Designing a minibinder for a Stenotrophomonas DUF4189 protein

The target is a DUF4189 domain-containing protein from Stenotrophomonas.

Target sequence: MKRRLLDPMRVRGILAFALMMAGVAGAQDAPAGLPPPGTMSAQMPEGVEMFFSMAVSDADQQVSQNMGMSAAEARIRSLQECNGKHKGCVELVTFPLRNHCMGIAVDKKAKPNVRALFVNVAESTKTKPGELAAKSLEQCKAGGGAKCESQNDYCF

Starting minibinder: MLDDIFFNMAKSFLKFMLEYIKSKDGKITEEDVEAVIEAYEDGELEVEDISEDKLREILRKVAARLSR

Backbone model:
């Protein structure tokens, strides 16, 4: 089944309309489709705890990202997906979304078997704007990264 | 391959919320969920409010459009 049972023309028509409705000021501050920083926790269902996990394969320079209702579930899903496709997968980070911020840095030219992705996470009340991304960038550079780049912190 | 971390994070969050809604509503099909995910992957969906109410609205529109 090569079309995935979906009609692209019908889906695109719906979402082109939704996209026009969502085109507001501030779209430059976050990747397209992300909630404004600091608001994702308020959008979580009442009584539901969401955890995010990343697993990386340094050998294949790949990352798997998954969510779950517990740290264990998110971790297991990320590791299982990563190990199903790649070699030498390890957990990079697992944390609850509520009241947390994340900062990342990437070495855009990392060779196989060299850590390319650096992540720091903290509770929102225990970090200042930009602190986590700066720490991640410092770790990337300290590890000898050839082309380290970071992005702004994202708070959930 | 390590690019687009935030894009994939947003996709993971969207997928989780859609599956959560589907688990509570038998009228929502796997095809409906996949259609929303595909639109996000194609850049045709920019959802700055991923609340359950907003996502249910999007899912209803998708379901109506997928019917022939």

All structures and binding outcomes here are computed, not measured.

1. Does Asp3→Asn hurt the binder's predicted binding? Yes, severely. Binder loop residue Asp3 has no steady target contact, yet with Asn the binder cannot be placed reliably. The lost negative charge may matter, but the starting contacts do not explain why.

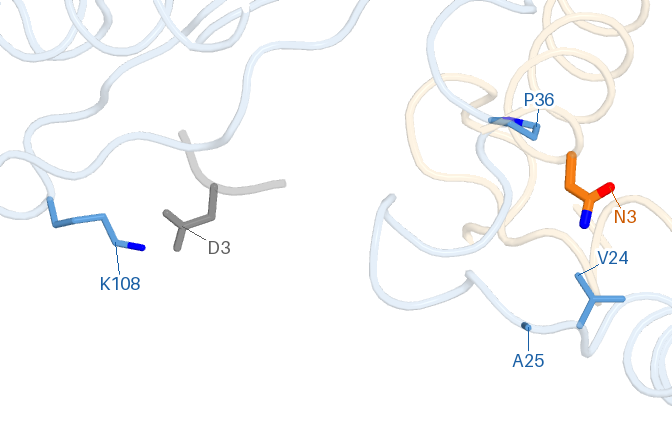
Asp3→Asn is laid onto the earlier pose, with the old side chain gray, the new one orange, and target Val24, Ala25, Pro36 and Lys108 blue. In every panel, a dashed line is a polar contact in that particular model; only those that persist from model to model count as bonds in the text.

2. True or false: Asp49→Tyr/Ile50→His strengthens predicted binding. True, and this mutant becomes the current lead. In this binder loop, Asp49 only grazes target Gln43, while Ile50 rests on target Pro35 and hydrogen-bonds to Gln43 through its backbone. In the shifted pose, both new residues hydrogen-bond to the backbone of target Gly33, and His50 also bonds to Leu34 and lies against Pro35. Rings with polar groups may suit this target loop, though neither change is tested alone.

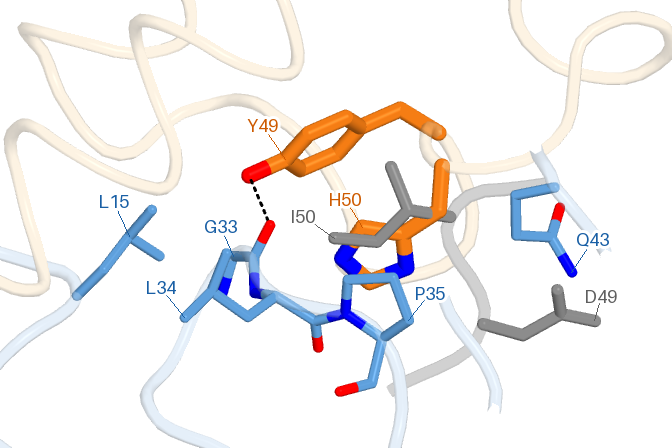
Asp49→Tyr/Ile50→His is shown with target Gly33, Leu34, Pro35 and Gln43.

3. Up, down, or flat: where does Lys27→Ser/His50→Met/Lys54→Asn send modelled binding? Up, and all three changes carry forward. Binder positions 27 and 54 have no lasting target contact before or after. Binder Met50 trades the histidine's contacts for a backbone hydrogen bond to target Gln43, and the pose moves, bringing binder Phe13 against target Leu97. That hydrophobic contact may help, but no single change can take the credit.

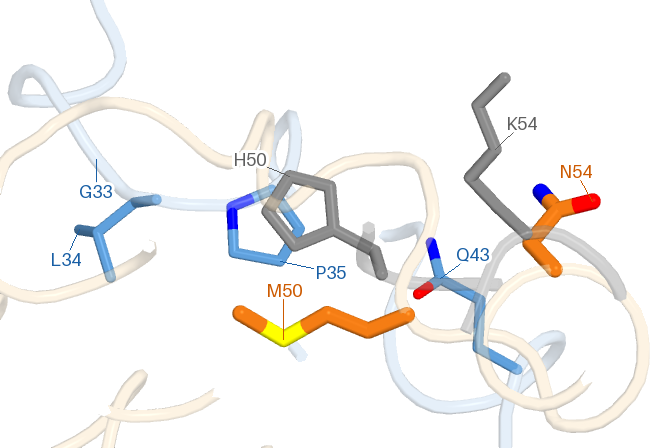
His50→Met and Lys54→Asn appear with target Gly33, Leu34, Pro35 and Gln43.

4. Is Phe6→Val/Glu19→Lys/Lys61→Phe expected to hurt binding? Yes, badly. In the binder's first helix, Phe6 nestles among target Pro31, Leu34, Met102, Ile104, Gln151 and Tyr154; the smaller Val keeps only Leu34 and Tyr154. Reversing the charge at binder position 19 removes a salt bridge to target Arg77. Either loss could outweigh the new contact between Phe61, in the third helix, and target Ile14.

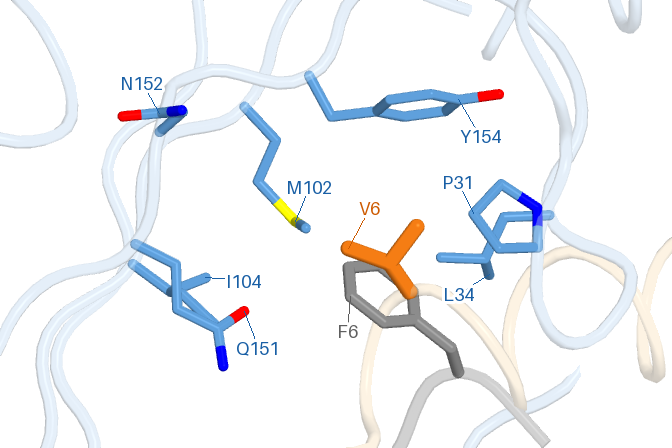
Phe6→Val is shown among target Leu34, Met102, Ile104, Gln151 and Tyr154.

5. True or false: Glu48→Gly/Met50→Leu improves computed binding. False; it weakens. Gly loses the contact that binder loop residue Glu48 makes with target Pro36, and Leu50 merely brushes target Gln43, without the backbone hydrogen bond. Glycine's flexibility may also loosen the loop.

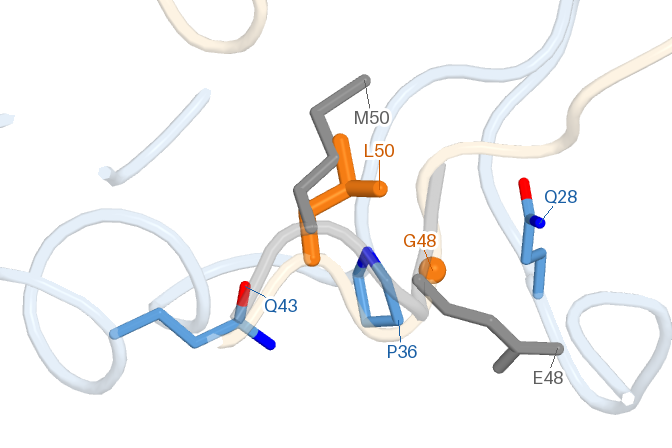
Glu48→Gly/Met50→Leu is shown with target Gln28, Pro36 and Gln43.

6. Up, down, or flat: how does Val47→Arg/Met50→Glu affect predicted binding? Far down. The binder loop loses Val47's packing against target Pro35 and the hydrogen bond to target Gln43, and neither charged replacement finds a stable partner. As the pose shifts, binder Met9 also leaves target Tyr154, and binder Tyr20 leaves target Val48.

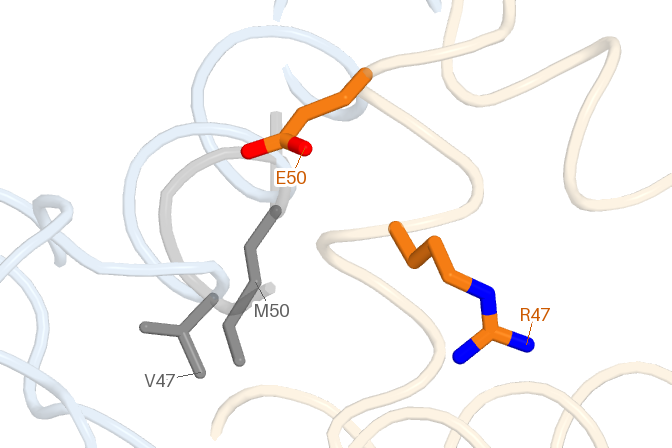
Val47→Arg/Met50→Glu is shown with no target residue near enough to draw.

7. Does Val47→Lys hurt modelled binding? Yes, it does. Lys lies against target Gly33 instead of Pro35, and the repositioned binder loses contacts from Leu2 to target Gln151 and from Tyr20 to target Met69. A compact hydrophobic side chain probably suits the proline ring better than a long, charged one.

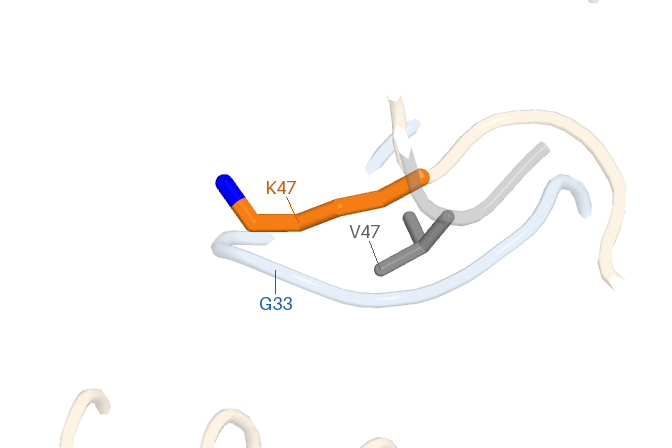
Val47→Lys appears beside target Gly33.

8. True or false: Leu2→Ile/Val47→Ile/Val62→Glu strengthens predicted binding. False; it gets much weaker. Near the binder's N-terminus, Ile2 keeps target Ile104, Val106 and Gln151 but loses Ser150. Ile47 slips off target Pro35, while position 62, in the third helix, has no steady contact either way. Binder Phe13 exchanges target Leu97 for Phe17 and Met21 in an altered pose. Shape may matter even among similar side chains, though the new charge could also be responsible.

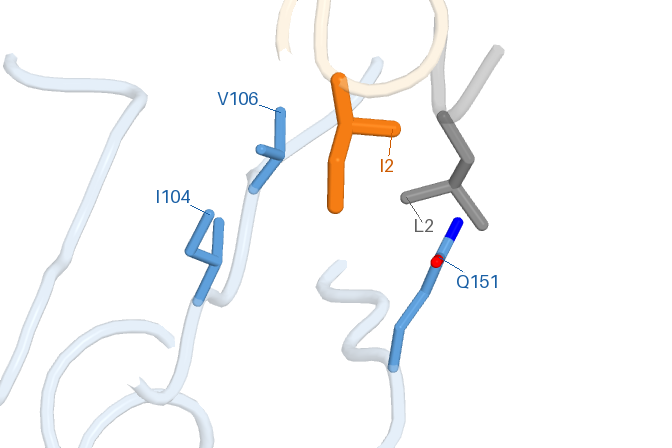
Leu2→Ile is shown with target Ile104, Val106 and Gln151.

9. Up, down, or flat: what does Asn8→Phe do to computed binding? Down, sharply. In the first helix, Asn8 hardly reaches target Gln65, whereas Phe packs against it. But the binder shifts, and despite some new contacts, its Met9, Phe13 and Tyr20 lose target Tyr154, Leu97 and Met69, respectively. The added bulk seems to unseat the helix.

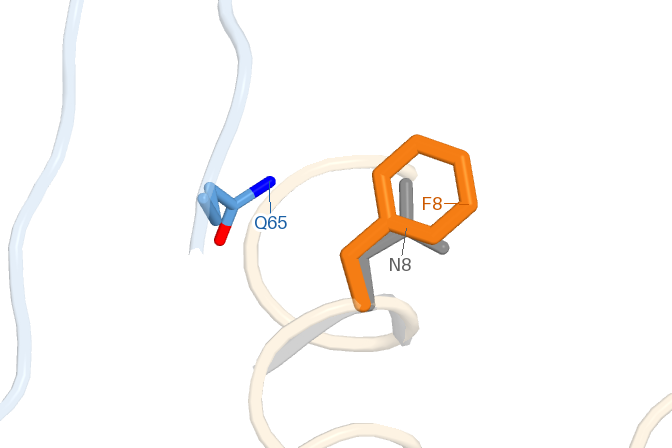
Asn8→Phe appears beside target Gln65.

10. Does Tyr20→Phe hurt predicted binding? Yes, it weakens it. This first-helix ring still touches target Pro45 and Val48, but without its hydroxyl it loses Met69. The extra reach of Tyr may be what counts, and a new contact between binder Met50 and target Pro35 apparently does not compensate.

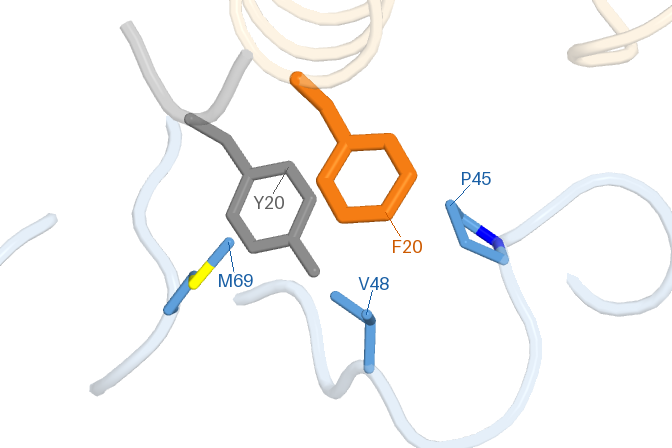
Tyr20→Phe is shown with target Pro45, Val48 and Met69.

11. True or false: Ala10→Glu strengthens modelled binding. True, and this mutant is now the current lead. Ala10, in the first helix, touches target Leu34. The longer Glu reaches target Met40 and Tyr154 and hydrogen-bonds to the tyrosine. Its carbon stem can pack while its carboxylate accepts a hydrogen bond, which plausibly outweighs the contacts that binder Leu2, Phe16 and Tyr20 lose as the pose adjusts.

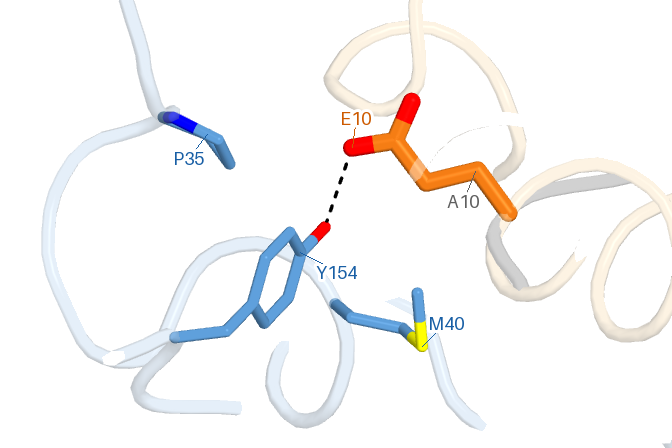
Ala10→Glu is shown with target Pro35, Met40 and Tyr154.

12. Up, down, or flat: how does Val47→Pro affect expected binding? Down. Pro keeps target Pro35 and adds a backbone hydrogen bond to Gln43, but gives up Met40. In the new pose, binder Glu10 loses target Tyr154, and binder Met9 swaps target Met102 for Met40 and Met67. A stiffer loop may be disturbing how the helix sits.

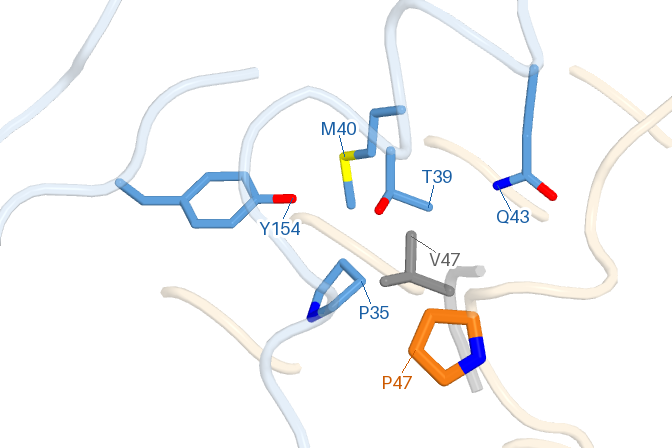
Val47→Pro appears with target Pro35, Met40, Gln43 and Tyr154.

13. Does Phe6→Ile/Ala39→Met/Glu10→Ser hurt computed binding? Yes, greatly. Of the target patch around binder Phe6, Ile retains only Leu34. Ser10 hydrogen-bonds to the backbone of target Gly33 in place of Glu's hold on Met40 and Tyr154. Position 39, in the second helix, makes no steady contact with either side chain. Both mutants that shrink Phe6 fare poorly, suggesting that the ring matters, although neither isolates it.

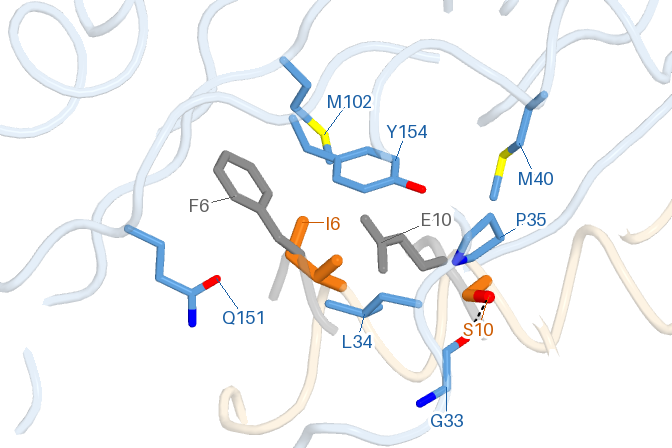
Phe6→Ile and Glu10→Ser are shown with target Gly33, Leu34, Met40, Met102 and Tyr154.

14. True or false: Met1→Arg improves predicted binding. False; it is essentially unchanged, so the current lead stays. Binder Met1 forms a backbone-to-backbone hydrogen bond with target Gln61, whereas Arg only skims Gln61, Gln62 and Val63. That terminal bond probably contributes little.

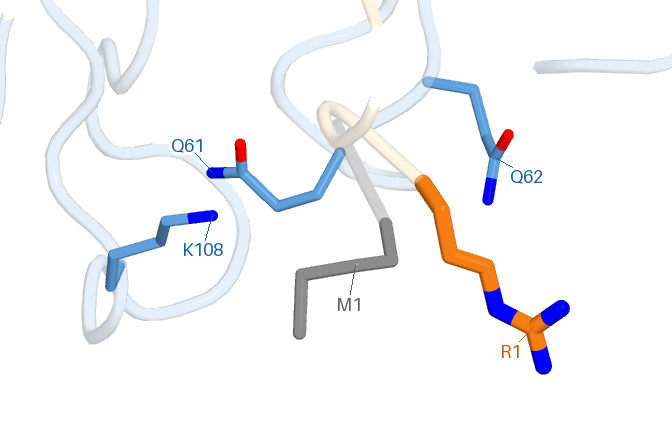
Met1→Arg is shown with target Gln61, Gln62 and Lys108.

15. Up, down, or flat: where does Phe16→Trp/Met50→Thr take modelled binding? Down, by a wide margin. In the first helix, Trp16 keeps target Met50, Met67 and Met69, loses Gly68, and adds Pro45 and Val48. Binder Thr50 turns a faint touch on target Gln43 into a hydrogen bond. Yet the pose moves, separating binder Glu10 from target Tyr154 and binder Val47 from target Met40. The local gains seem to come at a greater cost elsewhere.

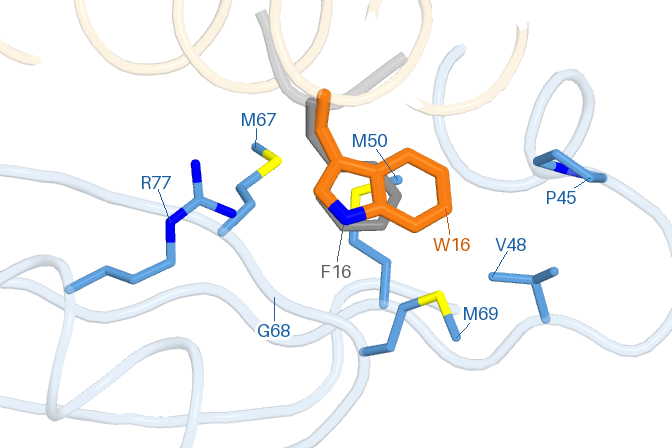
Phe16→Trp is shown among target Pro45, Val48, Met50, Met67 and Met69.

16. Does Phe13→Leu/Glu44→Ala/Glu52→His hurt predicted binding? Yes, heavily. In the first helix, Leu13 keeps target Met40, Met50 and Met67 but misses Gln43 and Leu97, while loop residue Ala44 loses target Met20. His52, in the third helix, engages target Gln43 and Pro45 more closely than Glu does, but the displaced binder loses its Met17 contact with Pro45 and its Glu19 salt bridge to target Arg77. Any of these losses could contribute.

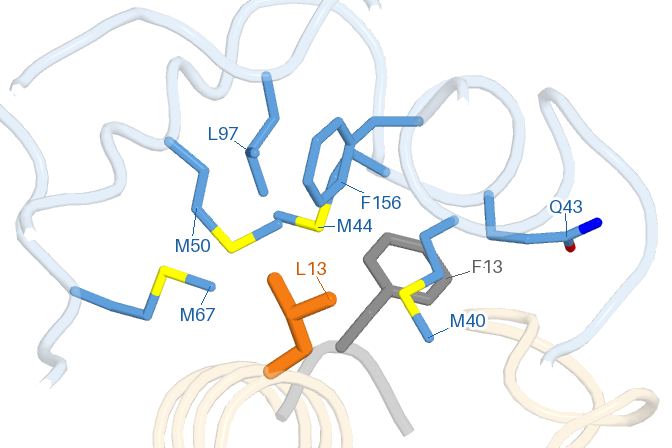
Phe13→Leu appears with target Met40, Gln43, Met50, Met67 and Leu97.

The best design overall is mutant 11, which carries Ala10→Glu/Lys27→Ser/Asp49→Tyr/Ile50→Met/Lys54→Asn relative to the start. It is predicted to bind far better than the starting design, and its interface is modelled with confidence.

Final sequence: MLDDIFFNMEKSFLKFMLEYIKSKDGSITEEDVEAVIEAYEDGELEVEYMSEDNLREILRKVAARLSR

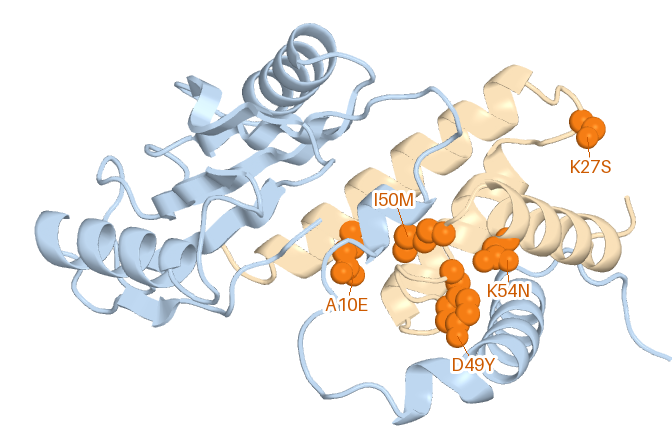
The whole final complex shows the target in pale blue and the binder in pale orange, with side chains that differ from the start as orange spheres.

What does this target want from a binder? The predictions favor a helix that lays hydrophobic side chains across its methionine-rich surface. Binder Phe6 and Met9 meet target Met102 and Tyr154; binder Phe13 and Phe16 cover target Met50 and Met67; and binder Tyr20, preferred over Phe, meets target Pro45 and Val48. Acidic binder residues complete the fit, with Glu10 hydrogen-bonding to target Tyr154, and Asp3 and Glu19 forming salt bridges to target Lys108 and Arg77, respectively. In the binder's loop, the predictions favor compact Val47 against target Pro35 and Met40.

They disfavor charge or proline at binder position 47, Asn at 3 and a bulky ring at 8. Less certainly, because those changes come in combination, they also disfavor shrinking Phe6 or Phe13, enlarging Phe16 and reversing the charge of Glu19.